Designing a minibinder against a bacterial DUF1643 protein

The target is a DUF1643 domain-containing protein from bacteria.

Target sequence: MEILPVRQVVRCVPETYGTHRYLLEVRLREEALSGPRLAVILKNPSTASAVKSDPTIGKVEAWARRRNFATLLYVNLFAVRSTRPTPLNDWDYTYAVGPENDFYIREAAAQADTVVVAWGNSNGIDPARYDRRIREVLALLDGYRLQTVGEPTRRGYPRHGLLWNNEPELRDFSYFG

Starting binder: MTIEEELEALIERLRRVGADDYSQIFIIDEEVDDIVEDDAVFAEFQRLLNRYQDSGGSEADFEAIARLLRRAGR

Folding the sequences together gives this model.
């Protein structure tokens, strides 16, 4: 127990579990220790009742610990919770994105030393809707150095955090259609 | 490893994980996307995968997926 790595949820927005999750902030080091801050932009949060049970979160945190990040800030292209991506096609666009999502994406990037995009392929989300949201997020993040972990997918999207392999390198992200 | 062998391994993995392990199905879907270059074939795969999940893992839906991927690997 005493050699278990530190993990503490600093913020989850909203604090009360609901239809959306805009921001999850997790500290990986003791509070007294400073260190680099990582923002990770994923596709959308799952419907899991507990943040710690999300396999994507587990993969990302394992990678981040090996790279000595002290804090993670998780944000998403779409803030609506869904375990499968395809239901995002059935919701109103603004609802799927979530009305506060852009604010928290900007806040996370502003607080981060490294910004990683990790949303993966569309995975059955309508490509026009998916690419529209990506372009909106890239506009929000204009001026930030955006990176990925590992090689892009064959379709040119950044690897989703659930598919990060051991020891993949950070690479500069370039979005061209 | 050939494309046919890779897709067969993914079919076997899908059988093993079943319709309810959503994170593993997500991984399989991304790996199929990296192998299957034909957009129409991949779109059909996604449709069948959603139907497989919606049906709670029906054998008919699984077999439809397997047939599609085996054909794509040839």
């Amino acid at each position: 127990m005493e050699i278990l790595p530190v993990r503490q949820v600093v913020r989850c927005v909203p604090e009360t579990y609901g239809t959306h999750r805009y921001l999850l902030e997790v500290r990986l080091r003791e509070e007294a220790l400073s260190g680099p801050r990582l923002a990770v932009i994923l596709k959308n949060p799952s419907t899991a009742s507990a943040v710690k049970s999300d396999p994507t979160i587990g993969k990302v945190e394992a990678w981040a610990r090996r790279r000595n990040f002290a804090t993670l800030l998780y944000v998403n292209l779409f803030a609506v919770r869904s375990t499968r991506p395809t239901p995002l096609n059935d919701w109103d666009y603004t609802y799927a994105v979530g009305p506060e999502n852009d604010f928290y994406i900007r806040e996370a990037a502003a607080q981060a030393d490294t910004v990683v995009v990790a949303w993966g392929n569309s995975n059955g989300i309508d490509p026009a809707r998916y690419d529209r949201r990506i372009r909106e997020v890239l506009a929000l993040l204009d001026g930030y150095r955006l990176q990925t972990v590992g090689e892009p997918t064959r379709r040119g999207y950044p690897r989703h955090g659930l598919l990060w392999n051991n020891e993949p390198e950070l690479r500069d992200f370039s979005y061209f259609g | 490893m050939t494309i046919e062998e890779e897709l067969e391994a993914l079919i076997e993995r899908l059988r093993r994980v079943g319709a309810d392990d959503y994170s593993q199905i997500f991984i399989i879907d991304e790996e199929v996307d990296d192998i299957v270059e034909d957009d129409a074939v991949f779109a059909e795969f996604q449709r069948l995968l959603n139907r497989y999940q919606d049906s709670g893992g029906s054998e008919a839906d699984f077999e439809a997926i397997a047939r599609l991927l085996r054909r794509a690997g040839r």

All structures and outcomes here are computed predictions, and none has been confirmed by experiment.

What does the replacement F26->L do in the binder's second helix? F26 rests against target residues K43, P85, N123, H160, L162 and L163. Predicted affinity rises, and this mutant becomes the parent sequence. Leucine keeps only the contacts with N123, H160 and L162, but its neighbours adjust: binder S23 reaches target L162, binder D29 hydrogen bonds to target N121, and binder E30 shifts its packing from target N121 to T153. A smaller hydrophobic side chain may let the helix settle more comfortably.

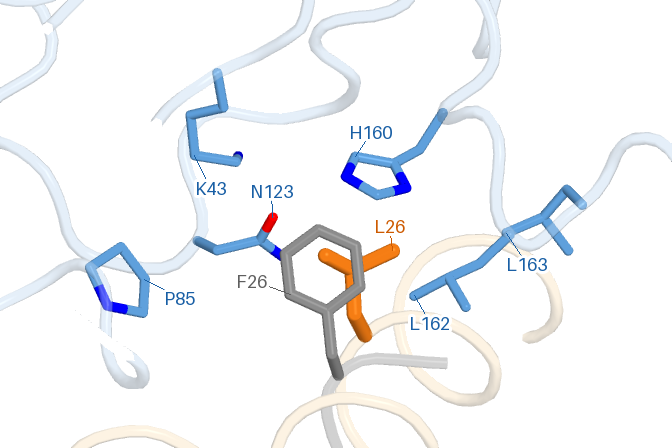
F26->L with the old side chain in gray, the new one in orange, and target K43, P85, N123, H160, L162 and L163 in blue. Each close-up shows one of several predicted models, with close polar atoms joined by dashes; the text counts only contacts that most of the models share.

How does the binder respond to E37->Y? This loop glutamate lies against target R154. Predicted affinity falls, so E37 stays. Tyrosine touches the same arginine, and binder Q53 gains contact with target R84, so the contacts offer no clear explanation. A negative charge may simply suit the neighbourhood of R154 better than an aromatic ring.

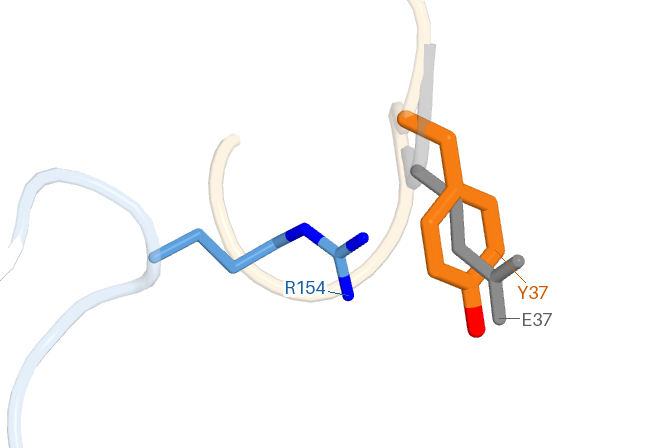
E37->Y beside target R154.

What happens when D29->E lengthens an acidic side chain in the second helix? D29 hydrogen bonds to target N121 and N123. The mutant's predicted affinity falls, and it is set aside. Glutamate bonds to N123 and lies against it, but loses N121, suggesting that the extra carbon puts the carboxylate in a less useful place.

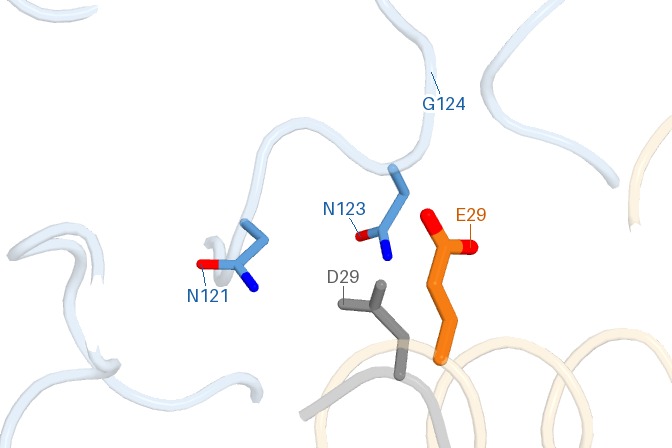
D29->E with target N121, N123 and G124.

Does N50->T, in the binder's third helix, make a difference? N50 only grazes target T86, N123 and G124. Predicted affinity rises, and T50 joins L26 in the parent sequence. Threonine brushes just T86 and G124, and no new interaction accounts for the gain.

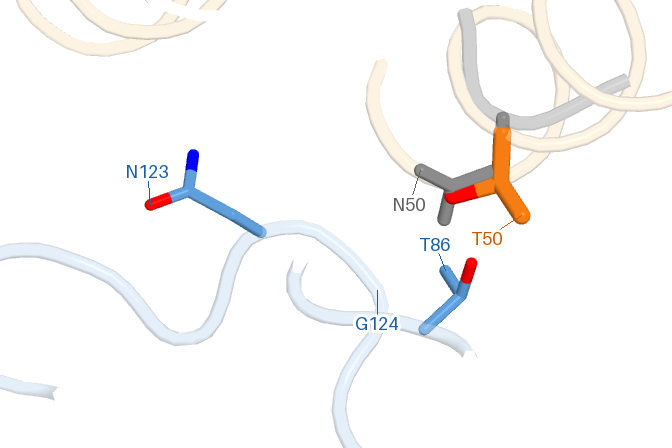
N50->T near target T86, N123 and G124.

What about a small, neutral side chain, with D29->S? In the parent sequence, D29 still bonds to target N121 and N123. Predicted affinity falls, and aspartate is retained. Serine makes neither bond and scarcely reaches N123. Binder L26 also loses target N123, while binder E30 loses target T153 and its bond to the H160 backbone. Serine is probably too short to hold this stretch of helix against the target.

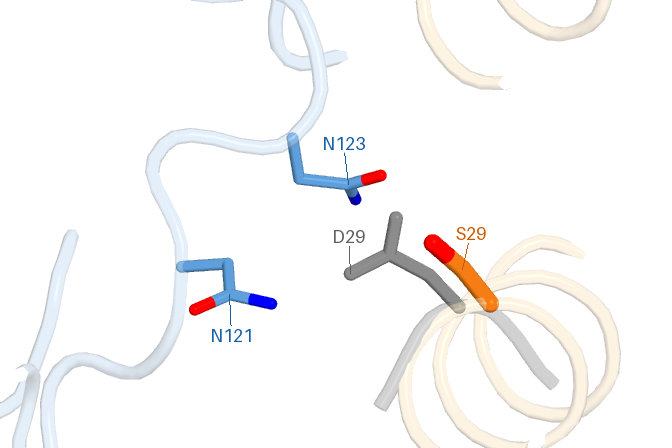
D29->S with target N121 and N123.

How does D29->E fare now that T50 is present? The aspartate's partners are again target N121 and N123. Once more predicted affinity falls, leaving the parent sequence unchanged. As before, glutamate engages N123 alone. Taken with the serine mutant, this suggests that aspartate has the reach this site prefers.

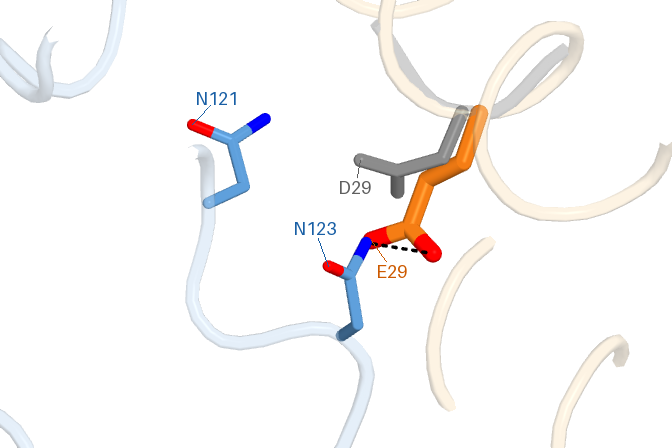
D29->E beside target N121 and N123.

What follows from removing a side chain altogether, with D33->G? In the second helix, D33 hydrogen bonds to target N121, lies against R154 and R155, and forms a salt bridge with R155. Predicted affinity rises, and G33 is carried forward. The binder backbone at G33, V36 and E37 now hydrogen bonds to target R155, and binder D34 gains a bond to the backbone of target R154. Glycine usually costs a helix some stability, but here it seems to make room for R155 to reach the main chain. Binder D29 loses its bond to target N121, so that bond is evidently not essential in every setting.

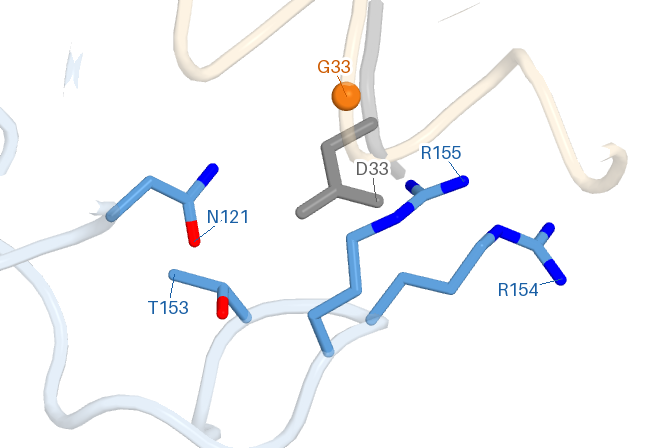
D33->G with target N121, T153, R154 and R155.

What is the effect of trading an acid for its amide, with E30->Q? Binder E30, also in the second helix, touches target T153 and L163, forms a salt bridge with R159 and bonds to the backbone of H160. Predicted affinity falls sharply, and the replacement is dropped. Glutamine preserves the packing but makes neither polar interaction. One possibility is that a long polar side chain is costly here when it fills the space without finding partners.

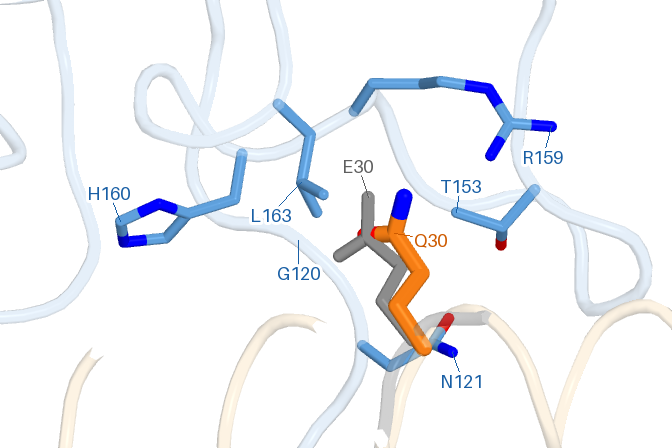
E30->Q among target residues including T153, R159, H160 and L163.

Does shortening the loop glutamate, with E37->D, matter? E37 lies against target R154 and forms a salt bridge with it, while its backbone bonds to target R155. Predicted affinity is about the same, and the parent sequence keeps E37. Aspartate holds on to R154, although the backbone bond to R155 goes. Either acid appears to serve, where tyrosine did less well.

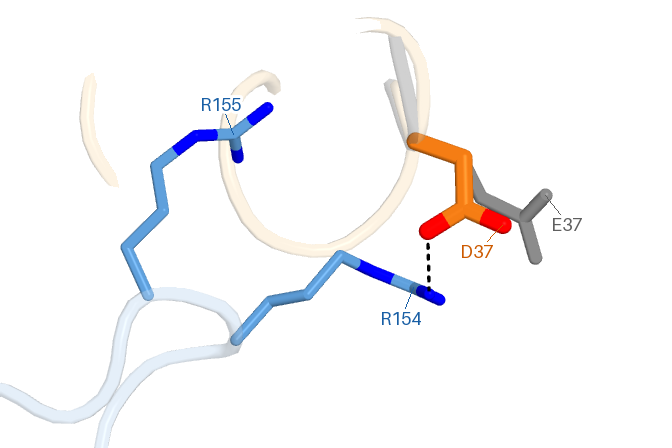
E37->D with target R154 and R155.

What if G33->E puts an acid back at position 33? The glycine's contact is a backbone hydrogen bond to target R155. Predicted affinity falls steeply, so G33 remains. Glutamate bonds to target N121 and R154, but the backbone at binder positions 33 and 37 lets go of R155. Binder E30 also loses target T153 and H160. The new bonds apparently cannot repay the disturbance, which fits the idea that this position is best left open.

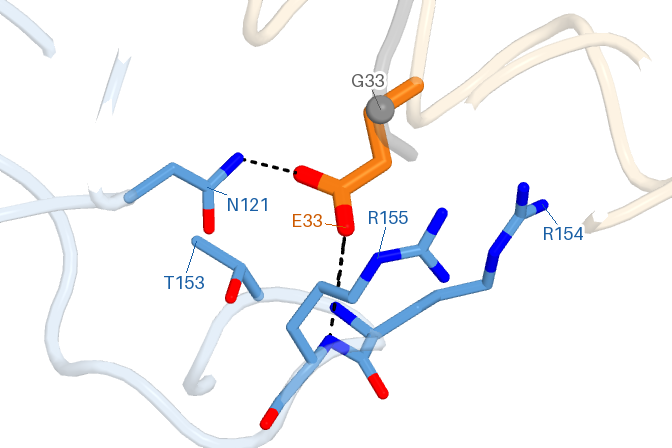
G33->E with target N121, T153, R154 and R155.

How does the binder's loop take V36->L? V36 meets the target through a backbone hydrogen bond to R155. Predicted affinity holds roughly steady, and valine stays. Leucine makes the same bond, as might be expected of a contact that does not use the side chain.

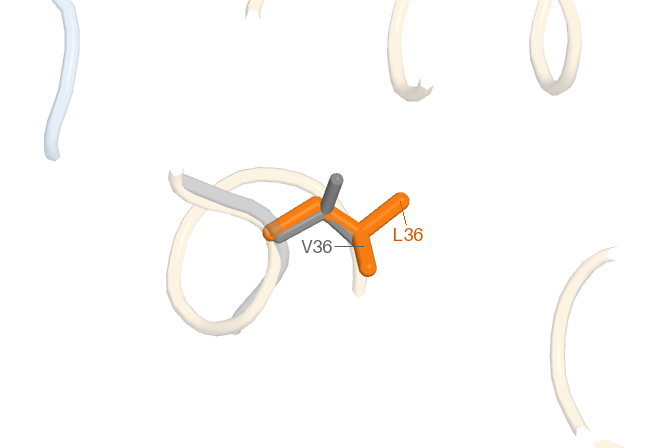
V36->L, with no target residue close enough to be drawn.

What does D34->E do near the end of the second helix? D34 forms a salt bridge with target R159 and hydrogen bonds with target R154 that involve the backbone of each residue. Predicted affinity falls, and the mutant is not kept. Glutamate retains these interactions and even adds packing against target T153, R154 and R159, so no lost contact explains the result. The longer side chain may have to crowd in to reach the same partners.

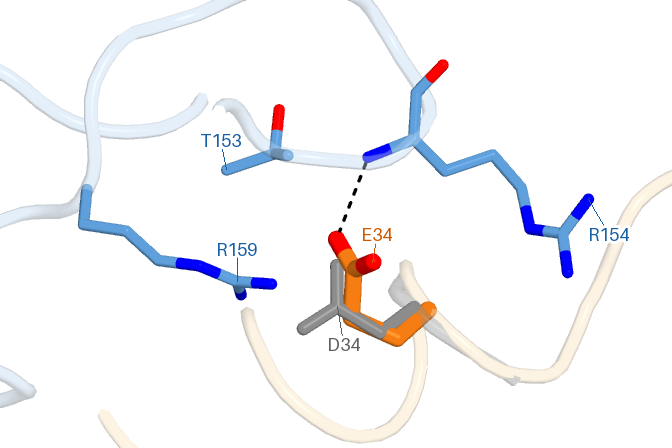
D34->E with target T153, R154 and R159.

What comes of a bulky ring next door, with I35->W? Binder I35 makes only glancing contact with target R154. There is little change in predicted affinity, and the parent sequence stands. Tryptophan is similarly peripheral. Binder Q46 gains a bond to the backbone of target G124, while binder E37 loses its packing and salt bridge with R154. These shifts may cancel, or each may matter little.

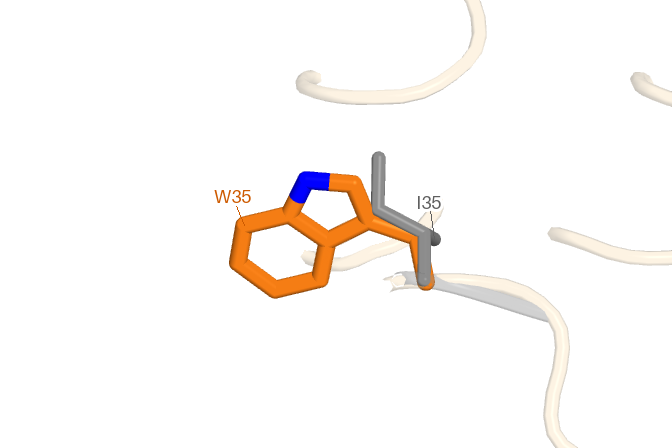
I35->W, with no target residue near enough to show.

What happens when D34->N keeps the size but removes the charge? D34 pairs with target R159 and hydrogen bonds with target R154. Predicted affinity falls by a large margin, and D34 is retained. Asparagine keeps the R154 bonds and touches target T153, but has no salt bridge to R159. Binder E30 loses its own bridge to R159, as does binder E37 to R154. The charge at position 34 probably helps organize this whole acidic patch against the target's arginines.

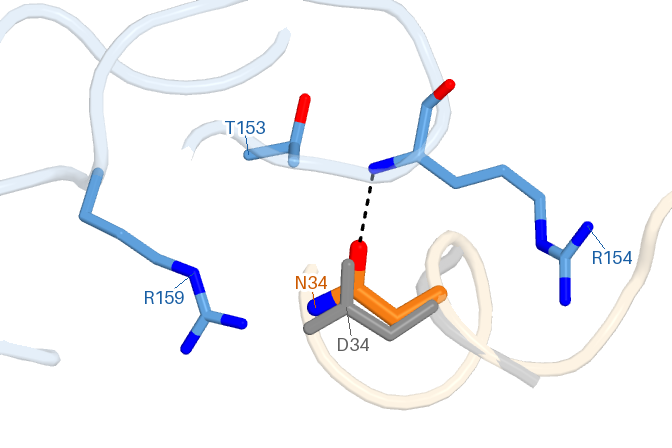
D34->N beside target T153, R154 and R159.

How does E30->S compare with the parent sequence? E30 contacts target T153 and L163, pairs with R159 and bonds to the H160 backbone. Predicted affinity is essentially unchanged, and E30 stays. Serine keeps only the L163 contact, while binder Q46 comes to rest on target N123. Since serine gives up the same polar interactions as glutamine did, their loss alone cannot explain the earlier fall. Perhaps a long side chain must form those bonds to pay for its burial, whereas a small one avoids the cost.

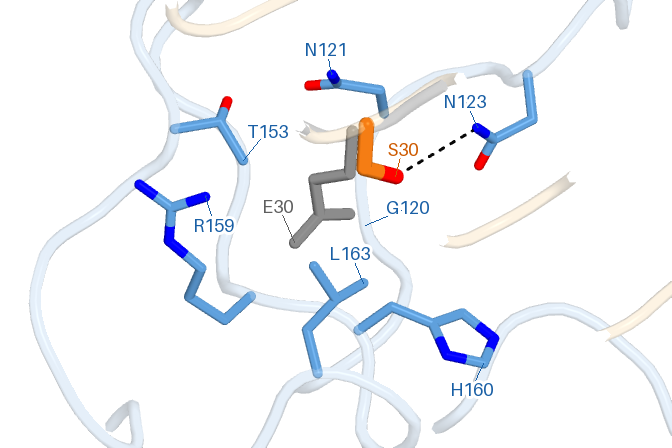
E30->S among target residues including N123, T153, R159, H160 and L163.

What does a charge do at position 27, with I27->D? In the second helix, I27 sits against target L162 and L163. Predicted affinity falls a long way, and isoleucine is kept. Aspartate forms a salt bridge with target K59 and still touches L162, but loses L163. Binder Y22 and S23 gain hydrogen bonds to target N44 and T56, while binder L26, D29 and T50 lose their contacts with target L162, N123 and T86, respectively. Placing a carboxylate against leucines likely costs more than the new polar contacts return.

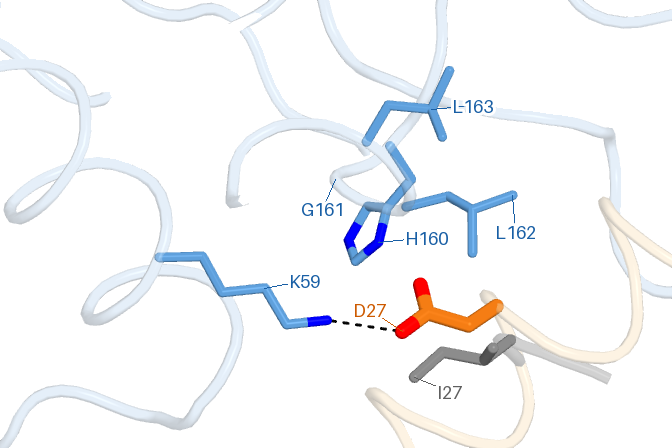
I27->D with target K59, H160, G161, L162 and L163.

The best design overall carries F26->L, N50->T and D33->G. Its predicted affinity is far above that of the starting binder, and its interface is modelled with confidence.

Final binder: MTIEEELEALIERLRRVGADDYSQILIIDEEVGDIVEDDAVFAEFQRLLTRYQDSGGSEADFEAIARLLRRAGR

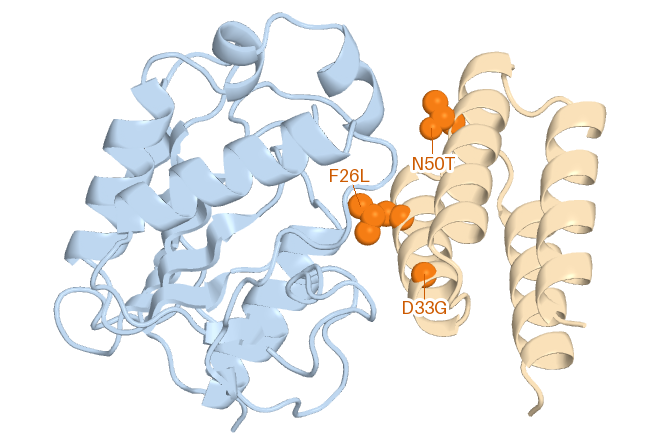
The final complex, with the target in pale blue, the binder in pale orange and the side chains that differ from the start as orange spheres.

The predictions favor a binder whose second helix and following loop present a hydrophobic patch and then an acidic one. Binder positions 26 and 27 cover the target around H160, L162 and L163, with leucine preferred to phenylalanine at 26 and isoleucine strongly preferred to aspartate at 27. Aspartate suits position 29, facing target N123, and position 34, where both charge and length seem to matter against target R154 and R159. Glycine at 33 appears to open the binder backbone to target R155. Position 30 accepts glutamate or serine, position 37 accepts either acid, and threonine is favored over asparagine at 50 for reasons that remain unclear. Binder Y22, Q53 and D54 meet target R84, and binder D39 and F42 meet target R155, but their preferences are untested.

The choices the predictions most discourage are aspartate at binder position 27, glutamine at 30, glutamate at 33 and asparagine at 34. They also weigh against glutamate at 29 or 34, serine at 29 and tyrosine at 37, while extra bulk at 35 or 36 brings no predicted benefit.